# A nanobody against Non-histone chromosomal protein 6, one mutation at a time

The surface this nanobody covers is mostly helical, with a few loop residues alongside, and it mixes charged, polar and nonpolar side chains. It belongs to a fungal target, Non-histone chromosomal protein 6. All structures and binding outcomes here come from computation, and none from measurement.

Target sequence: MPKAASGEKKSRRAAKDKNAPKRPLSAYMFFSKDYRERVKTENADATFGQIGKILGEMWRSMGDDQKAPYDKKAKEDKARYEREKNALKA

Starting nanobody, 118 residues: EVQLVESGGGLVQPGGSLRLSCAASGFTFSDHWMSWVRQAPGKGLEWIGRIYTVGITNYNPSLKSLVTISRDNSKNTLYLQMNSLRAEDTATYYCARTNPTTLAFEYWGQGTTVTVSS

Here is the predicted structure of the unmutated complex.
Amino acid sequence: MPKAASGEKKSRRAAKDKNAPKRPLSAYMFFSKDYRERVKTENADATFGQIGKILGEMWRSMGDDQKAPYDKKAKEDKARYEREKNALKA
Amino acid sequence: EVQLVESGGGLVQPGGSLRLSCAASGFTFSDHWMSWVRQAPGKGLEWIGRIYTVGITNYNPSLKSLVTISRDNSKNTLYLQMNSLRAEDTATYYCARTNPTTLAFEYWGQGTTVTVSS
């Protein structure tokens, strides 16, 4: 018997949102996860929206070599998403 | 060439107020984080605060009630407003261009001296 339909070998109904694979994270989202707590600590009075603006400014100031680890993570996560999506179709 | 020139220092009485200016040239001022730093005679550097490109500020908690940082991107000028000055605020005040990731001061000026005395 193939494995249970709860997320692997069997084709999943792609429209069913609780069983769909998690969408891939962008390079910026990986960066943001790494830096959000540090930026919050440095800017204790900042609102959630202000923290987001600061993170965006940091990201835009970074050079390609500084962004490369996050670009790699994003590419790997997209590959993960495609594998999981395709496994549901089998 | 990047230049930062502080001005507006001088002698002020205790309880007084003073606004310092920092004229920036040689770079796109509106694209950069800026900081104020001071050094009292015989002391180390004390960070006052920074201002982001969108005008959000972050202050040294011990000075937060006494200072306000602002910027006028149309004039390429950074400002420091200081109120309720005390003798311990006597220092040389520097503006600096701040790296957003490392927070290092990439360039800074010669400073302007503030003396708070009766």

Residues are numbered sequentially along each chain, without an antibody numbering scheme. At the start, the binder's CDR1 loop lays W33 against target I54, E57 and M58. CDR2 reaches target residues from E42 to E57, CDR3 rests P100 on target S61, and framework residue K64 forms a salt bridge with target D45.

Each trial makes one mutation in the reference, meaning the best design so far. The starting nanobody is the first reference.

## 1. R50T

Suppose we swap in R50T. Would that be an upgrade for binding? No, it is a predicted downgrade. This CDR2 arginine only grazes target E42, yet with threonine the nanobody cannot be placed reliably on the target. So slight a contact does not explain the result.

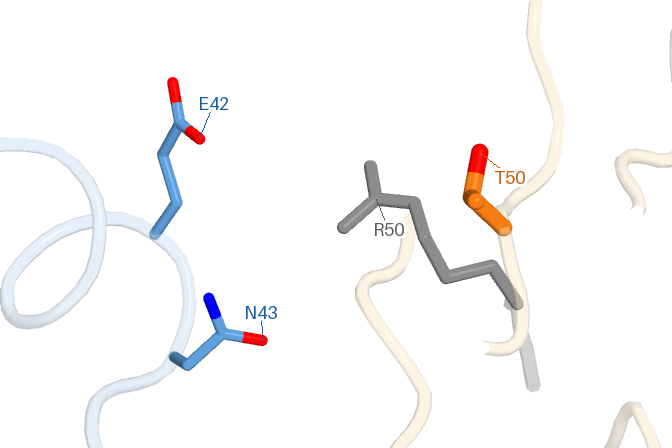
R50T near target E42 and N43, with the old side chain in gray, the new one in orange and target residues in blue. Dashes in these pictures mark polar contacts in a single prediction; the description keeps to bonds found in a majority of the models.

## 2. P100L

Is the P100L variant expected to bind less well than the reference? Yes, weaker binding is predicted. The CDR3 proline sits against target S61, while the leucine variant has no dependable bound arrangement. A bulky, branched side chain may fit poorly here.

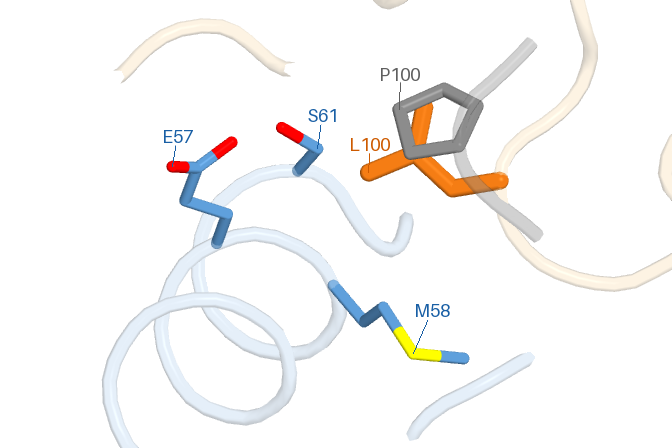
P100L with target E57, M58 and S61.

## 3. T101I

Is there any binding benefit from T101I? Yes, a large predicted benefit, and this variant becomes the reference. Threonine at this CDR3 position only brushes target M58, S61, M62 and Q66. Isoleucine settles against Y35, M58 and M62, and the binder backbone at both 100 and 101 now hydrogen-bonds to target R38.

Binder V54 loses contact with target K53, but covering an aromatic ring and methionines with a nonpolar side chain probably outweighs that.

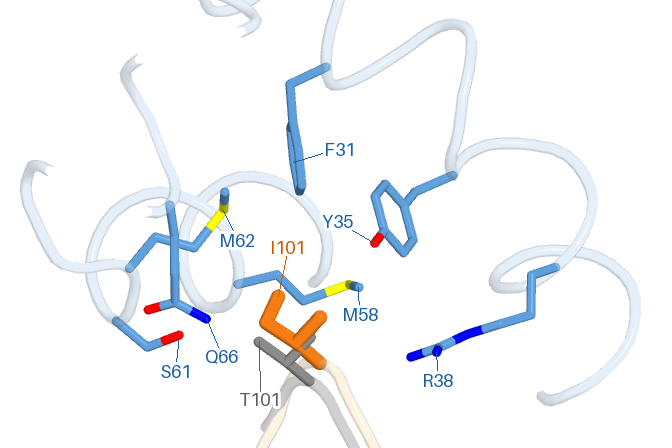
T101I among target F31, Y35, R38, M58, S61, M62 and Q66.

## 4. I101K

Is complex formation favoured or disfavoured by I101K? Strongly disfavoured, the prediction says. Isoleucine's fit against target Y35, M58 and M62 gives way to a complex too uncertain to interpret. Lysine would bring a charge into a nonpolar patch, close to the like charge of target R38, which plausibly accounts for the drop.

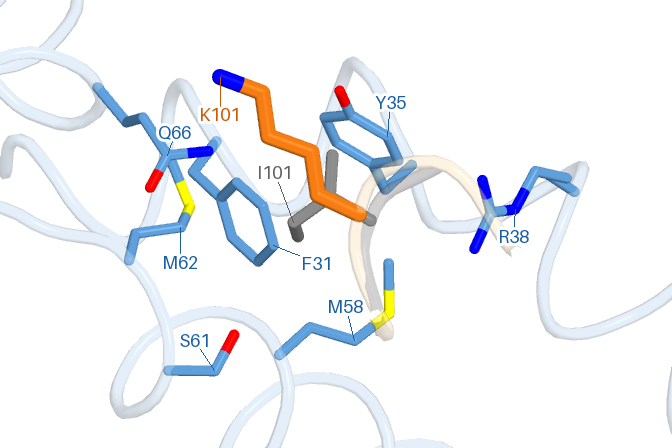
I101K laid onto the earlier design's pose, with target residues including Y35, R38, M58 and M62.

## 5. R50E

Is R50E predicted to strengthen or weaken binding? It is predicted to weaken it, by a wide margin. Arginine lies just within reach of target E42, and the glutamate variant finds no convincing placement. With neutral threonine also unfavourable, one reading is that positive charge here helps at a distance, while negative charge repels E42.

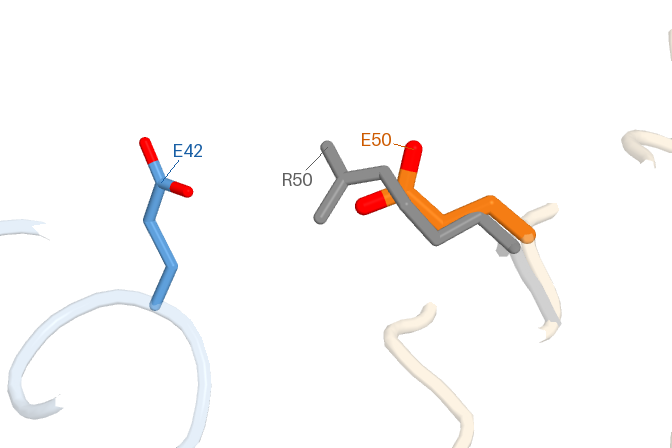
R50E beside target E42.

## 6. T53I

Suppose T53I goes into CDR2. Is that an upgrade for binding? Yes, a predicted upgrade, and it joins T101I in the reference. Threonine's side-chain hydrogen bond to target E57 disappears, but isoleucine keeps the backbone hydrogen bond and still leans on that residue. Binder V54 also regains contact with target K53. The larger side chain may cover the carbon stem of E57 better.

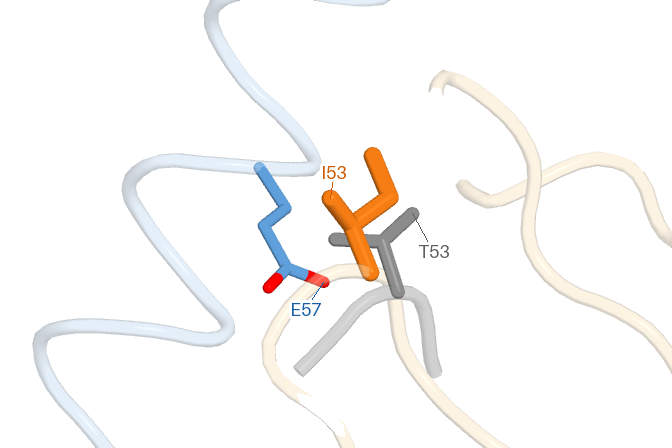
T53I beside target E57.

## 7. I56V

Is I56V expected to bind the target less well? No, comparable binding is predicted, so the reference stays. Valine at this CDR2 position touches target Q50 and I54 just as isoleucine does, suggesting that the extra carbon adds little.

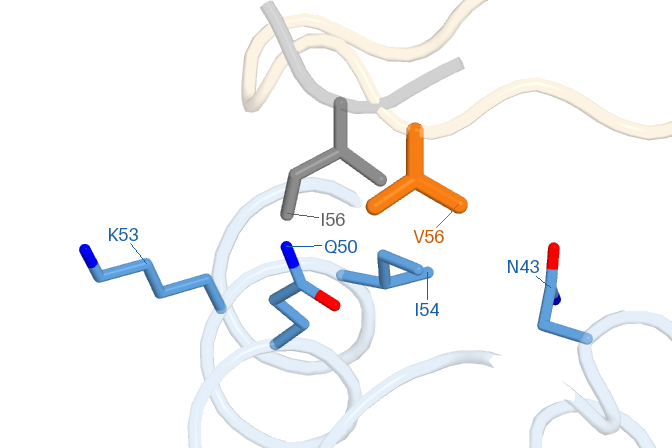
I56V with target N43, Q50, K53 and I54.

## 8. I53S

Does I53S bring any binding benefit? None: it is a predicted liability. Serine retains the backbone hydrogen bond to target E57 but no longer packs against it. Since isoleucine outranks both serine and threonine, nonpolar bulk seems more useful here than a hydroxyl group.

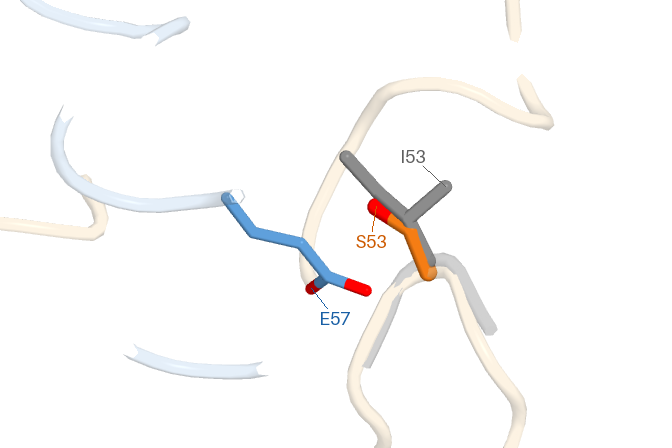
I53S beside target E57.

## 9. N58Q

Does N58Q favour or disfavour the complex? Neither, as modelled, and the reference keeps asparagine. In CDR2, N58 hydrogen-bonds to the backbone of target E42, whereas the longer glutamine rests on target N43. The backbone bond from binder P100 to target R38 is also lost, with no evident net cost.

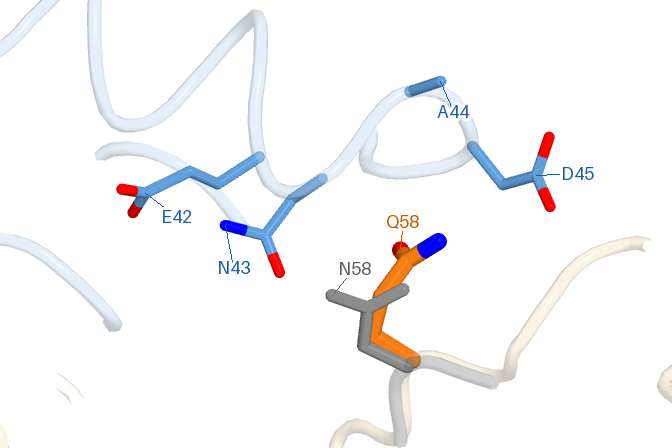
N58Q with target E42, N43, A44 and D45.

## 10. W33L

Is the W33L variant predicted to bind more strongly or more weakly? It is predicted to bind more weakly. The CDR1 tryptophan spans target I54, E57 and M58 and hydrogen-bonds to E57, which leucine scarcely reaches. Binder P100 also loses its hold on target R38 and M58.

CDR2 contacts shift, including a new hydrogen bond from binder R50 to the target E42 backbone, but they apparently cannot replace the broad ring.

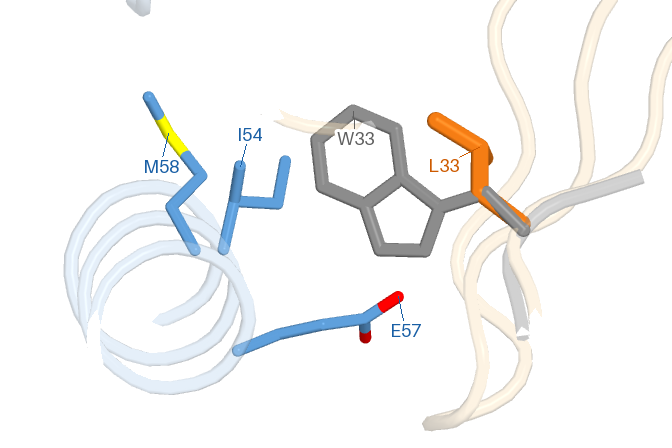
W33L with target I54, E57 and M58.

## 11. I56E

Would swapping in I56E be a step up for binding? No, the prediction is a step down. Glutamate stays against target Q50 and adds a hydrogen bond to it, but gives up isoleucine's contact with target I54. Valine keeps that contact at no apparent cost, so nonpolar packing on I54 is probably what matters.

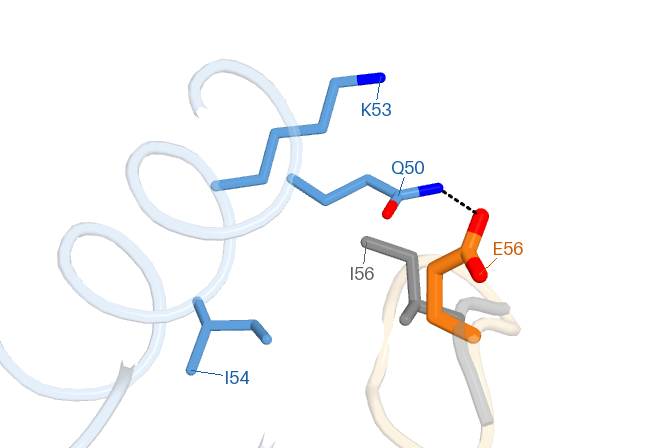
I56E with target Q50, K53 and I54.

## 12. I101T

Is I101T, which restores the starting residue, expected to bind less well than the reference? Yes, weaker binding is predicted. In this background threonine does contact target M58 and M62, and it keeps the backbone bond to target R38. What it loses is target Y35, which suggests that reaching this ring is part of isoleucine's advantage.

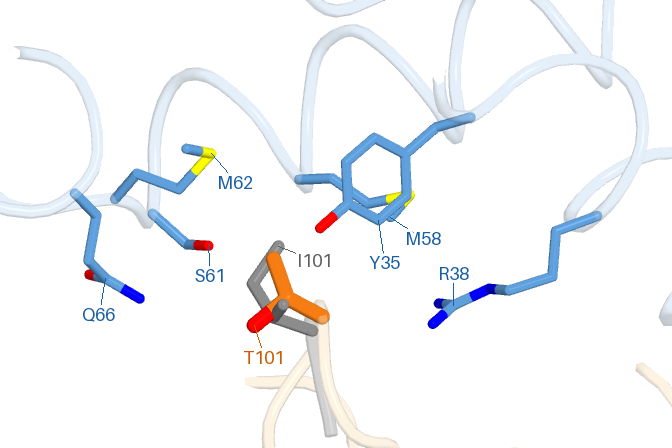
I101T among target Y35, R38, M58, S61, M62 and Q66.

## 13. W33Q

Any binding benefit from W33Q? None, and the predicted cost is large. Glutamine makes only glancing contact with target E57, without tryptophan's hydrogen bond or its coverage of I54 and M58. Binder Y52 picks up contact with E57, but binder V54 parts from target K53, and binder P100 from target R38 and M58. The tryptophan appears to support the neighbouring loops too.

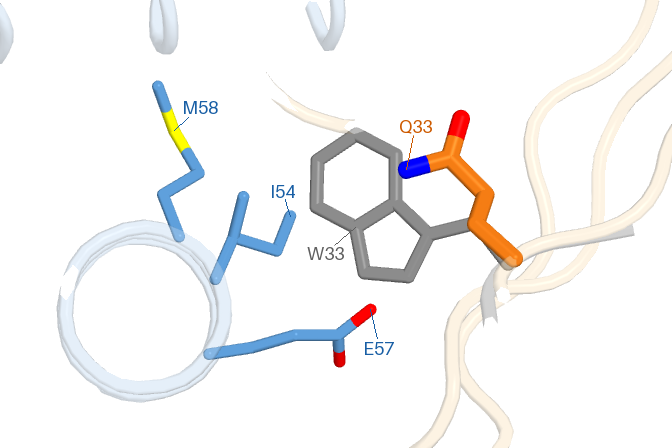
W33Q with target I54, E57 and M58.

## 14. V54S

Is complex formation favoured or disfavoured by V54S? Favoured, by prediction, and the mutation is carried into the reference. The CDR2 valine lies against target K53 and makes a backbone hydrogen bond to target E57. Serine keeps that bond and adds its own to E57, while binder I56 takes up the K53 contact.

The backbone bond from binder P100 to target R38 is lost. Pairing a hydroxyl with the E57 carboxylate probably more than compensates.

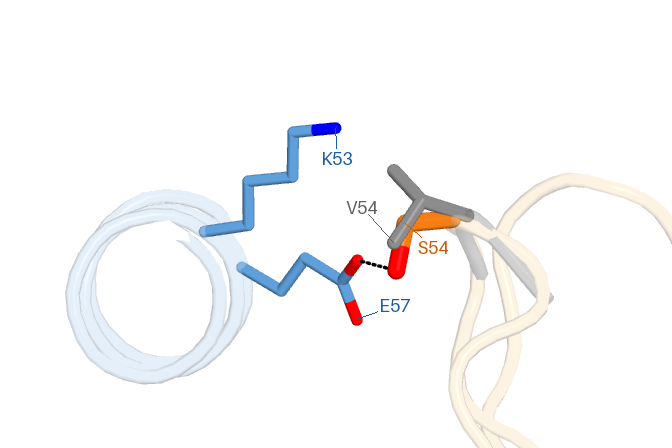
V54S with target K53 and E57.

## 15. N58T

Is N58T predicted to strengthen or weaken binding? Neither: predicted binding stays about the same, and the reference is unchanged. Asparagine hydrogen-bonds to target N43 and the E42 backbone, while threonine merely skims both. These bonds may be worth little because water can satisfy the same groups.

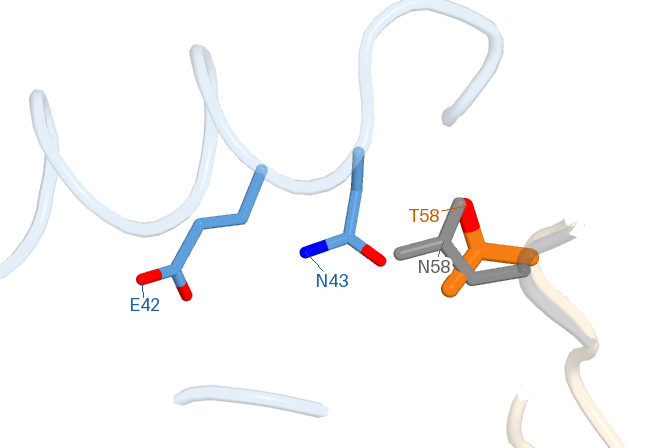
N58T near target E42 and N43.

## 16. P100E

Suppose we try P100E. Would binding get an upgrade? No, the prediction is more of a wash, so proline stays. Glutamate holds on to target S61 and loses proline's contact with target M58. Proline thus seems dispensable, though the contacts do not explain why glutamate is tolerated when leucine, in an earlier background, is not.

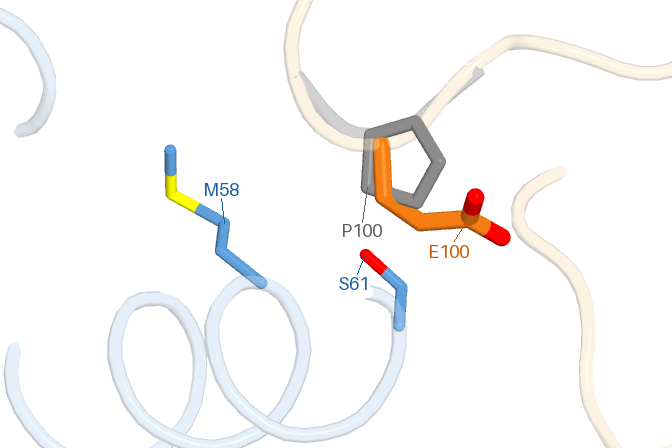
P100E with target M58 and S61.

## 17. W33Y

Is W33Y expected to bind less well than the reference? Yes, much weaker binding is predicted. Tyrosine still touches and hydrogen-bonds to target E57, but misses I54 and M58. Binder I53 also loses its backbone bond to E57, and binder P100 its contact with M58. Being aromatic is apparently insufficient without the size and shape of tryptophan's fused rings.

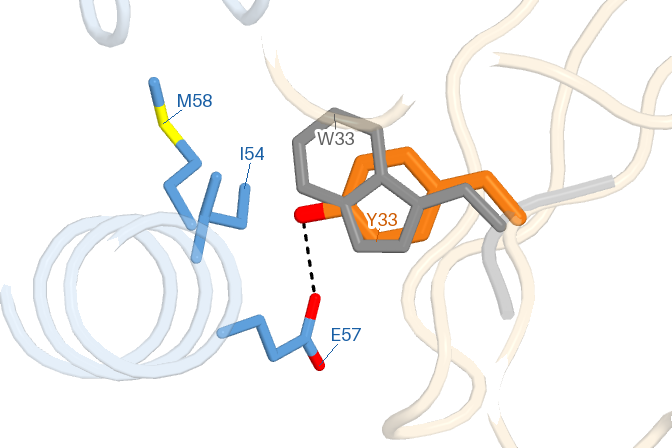
W33Y with target I54, E57 and M58.

## The final design

The best design of the series is the reference from trial 14, carrying T53I, V54S and T101I. It is predicted to bind far better than the starting nanobody, and its interface is modelled with confidence.

Final sequence: EVQLVESGGGLVQPGGSLRLSCAASGFTFSDHWMSWVRQAPGKGLEWIGRIYISGITNYNPSLKSLVTISRDNSKNTLYLQMNSLRAEDTATYYCARTNPITLAFEYWGQGTTVTVSS

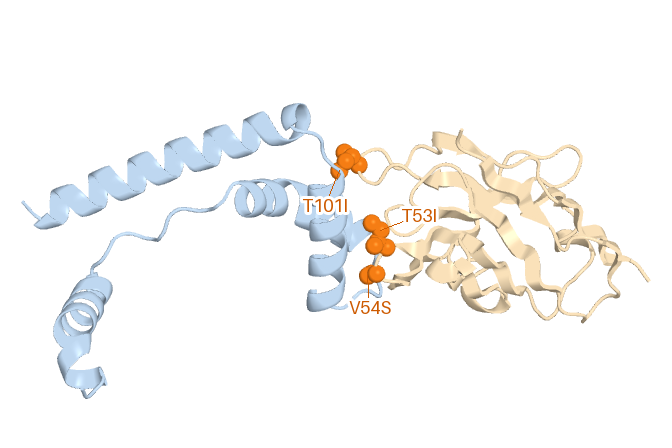
The whole final complex, with the target in pale blue, the binder in pale orange and the side chains that differ from the start as orange spheres.

## What this target wants from a binder

The predictions favour nonpolar coverage of target Y35, I54, M58 and M62, supplied chiefly by binder W33 and I101. They disfavour leucine, glutamine and tyrosine at 33, and threonine or especially lysine at 101. At binder position 56, either isoleucine or valine serves to cover target I54, while glutamate is best avoided.

Around target E57, neighbouring binder positions prefer different chemistry: isoleucine at 53 for packing, and serine at 54 for hydrogen bonding. Arginine at 50 is favoured over threonine and especially glutamate, despite its slight direct contact.

There is more freedom at binder position 58, which accepts asparagine, glutamine or threonine, and some at 100, where proline or glutamate works but leucine fares worse. Binder Y52 and K64 also sit in the final interface, against target N43 and I54 and against target D45 respectively, but no trial tests what they contribute.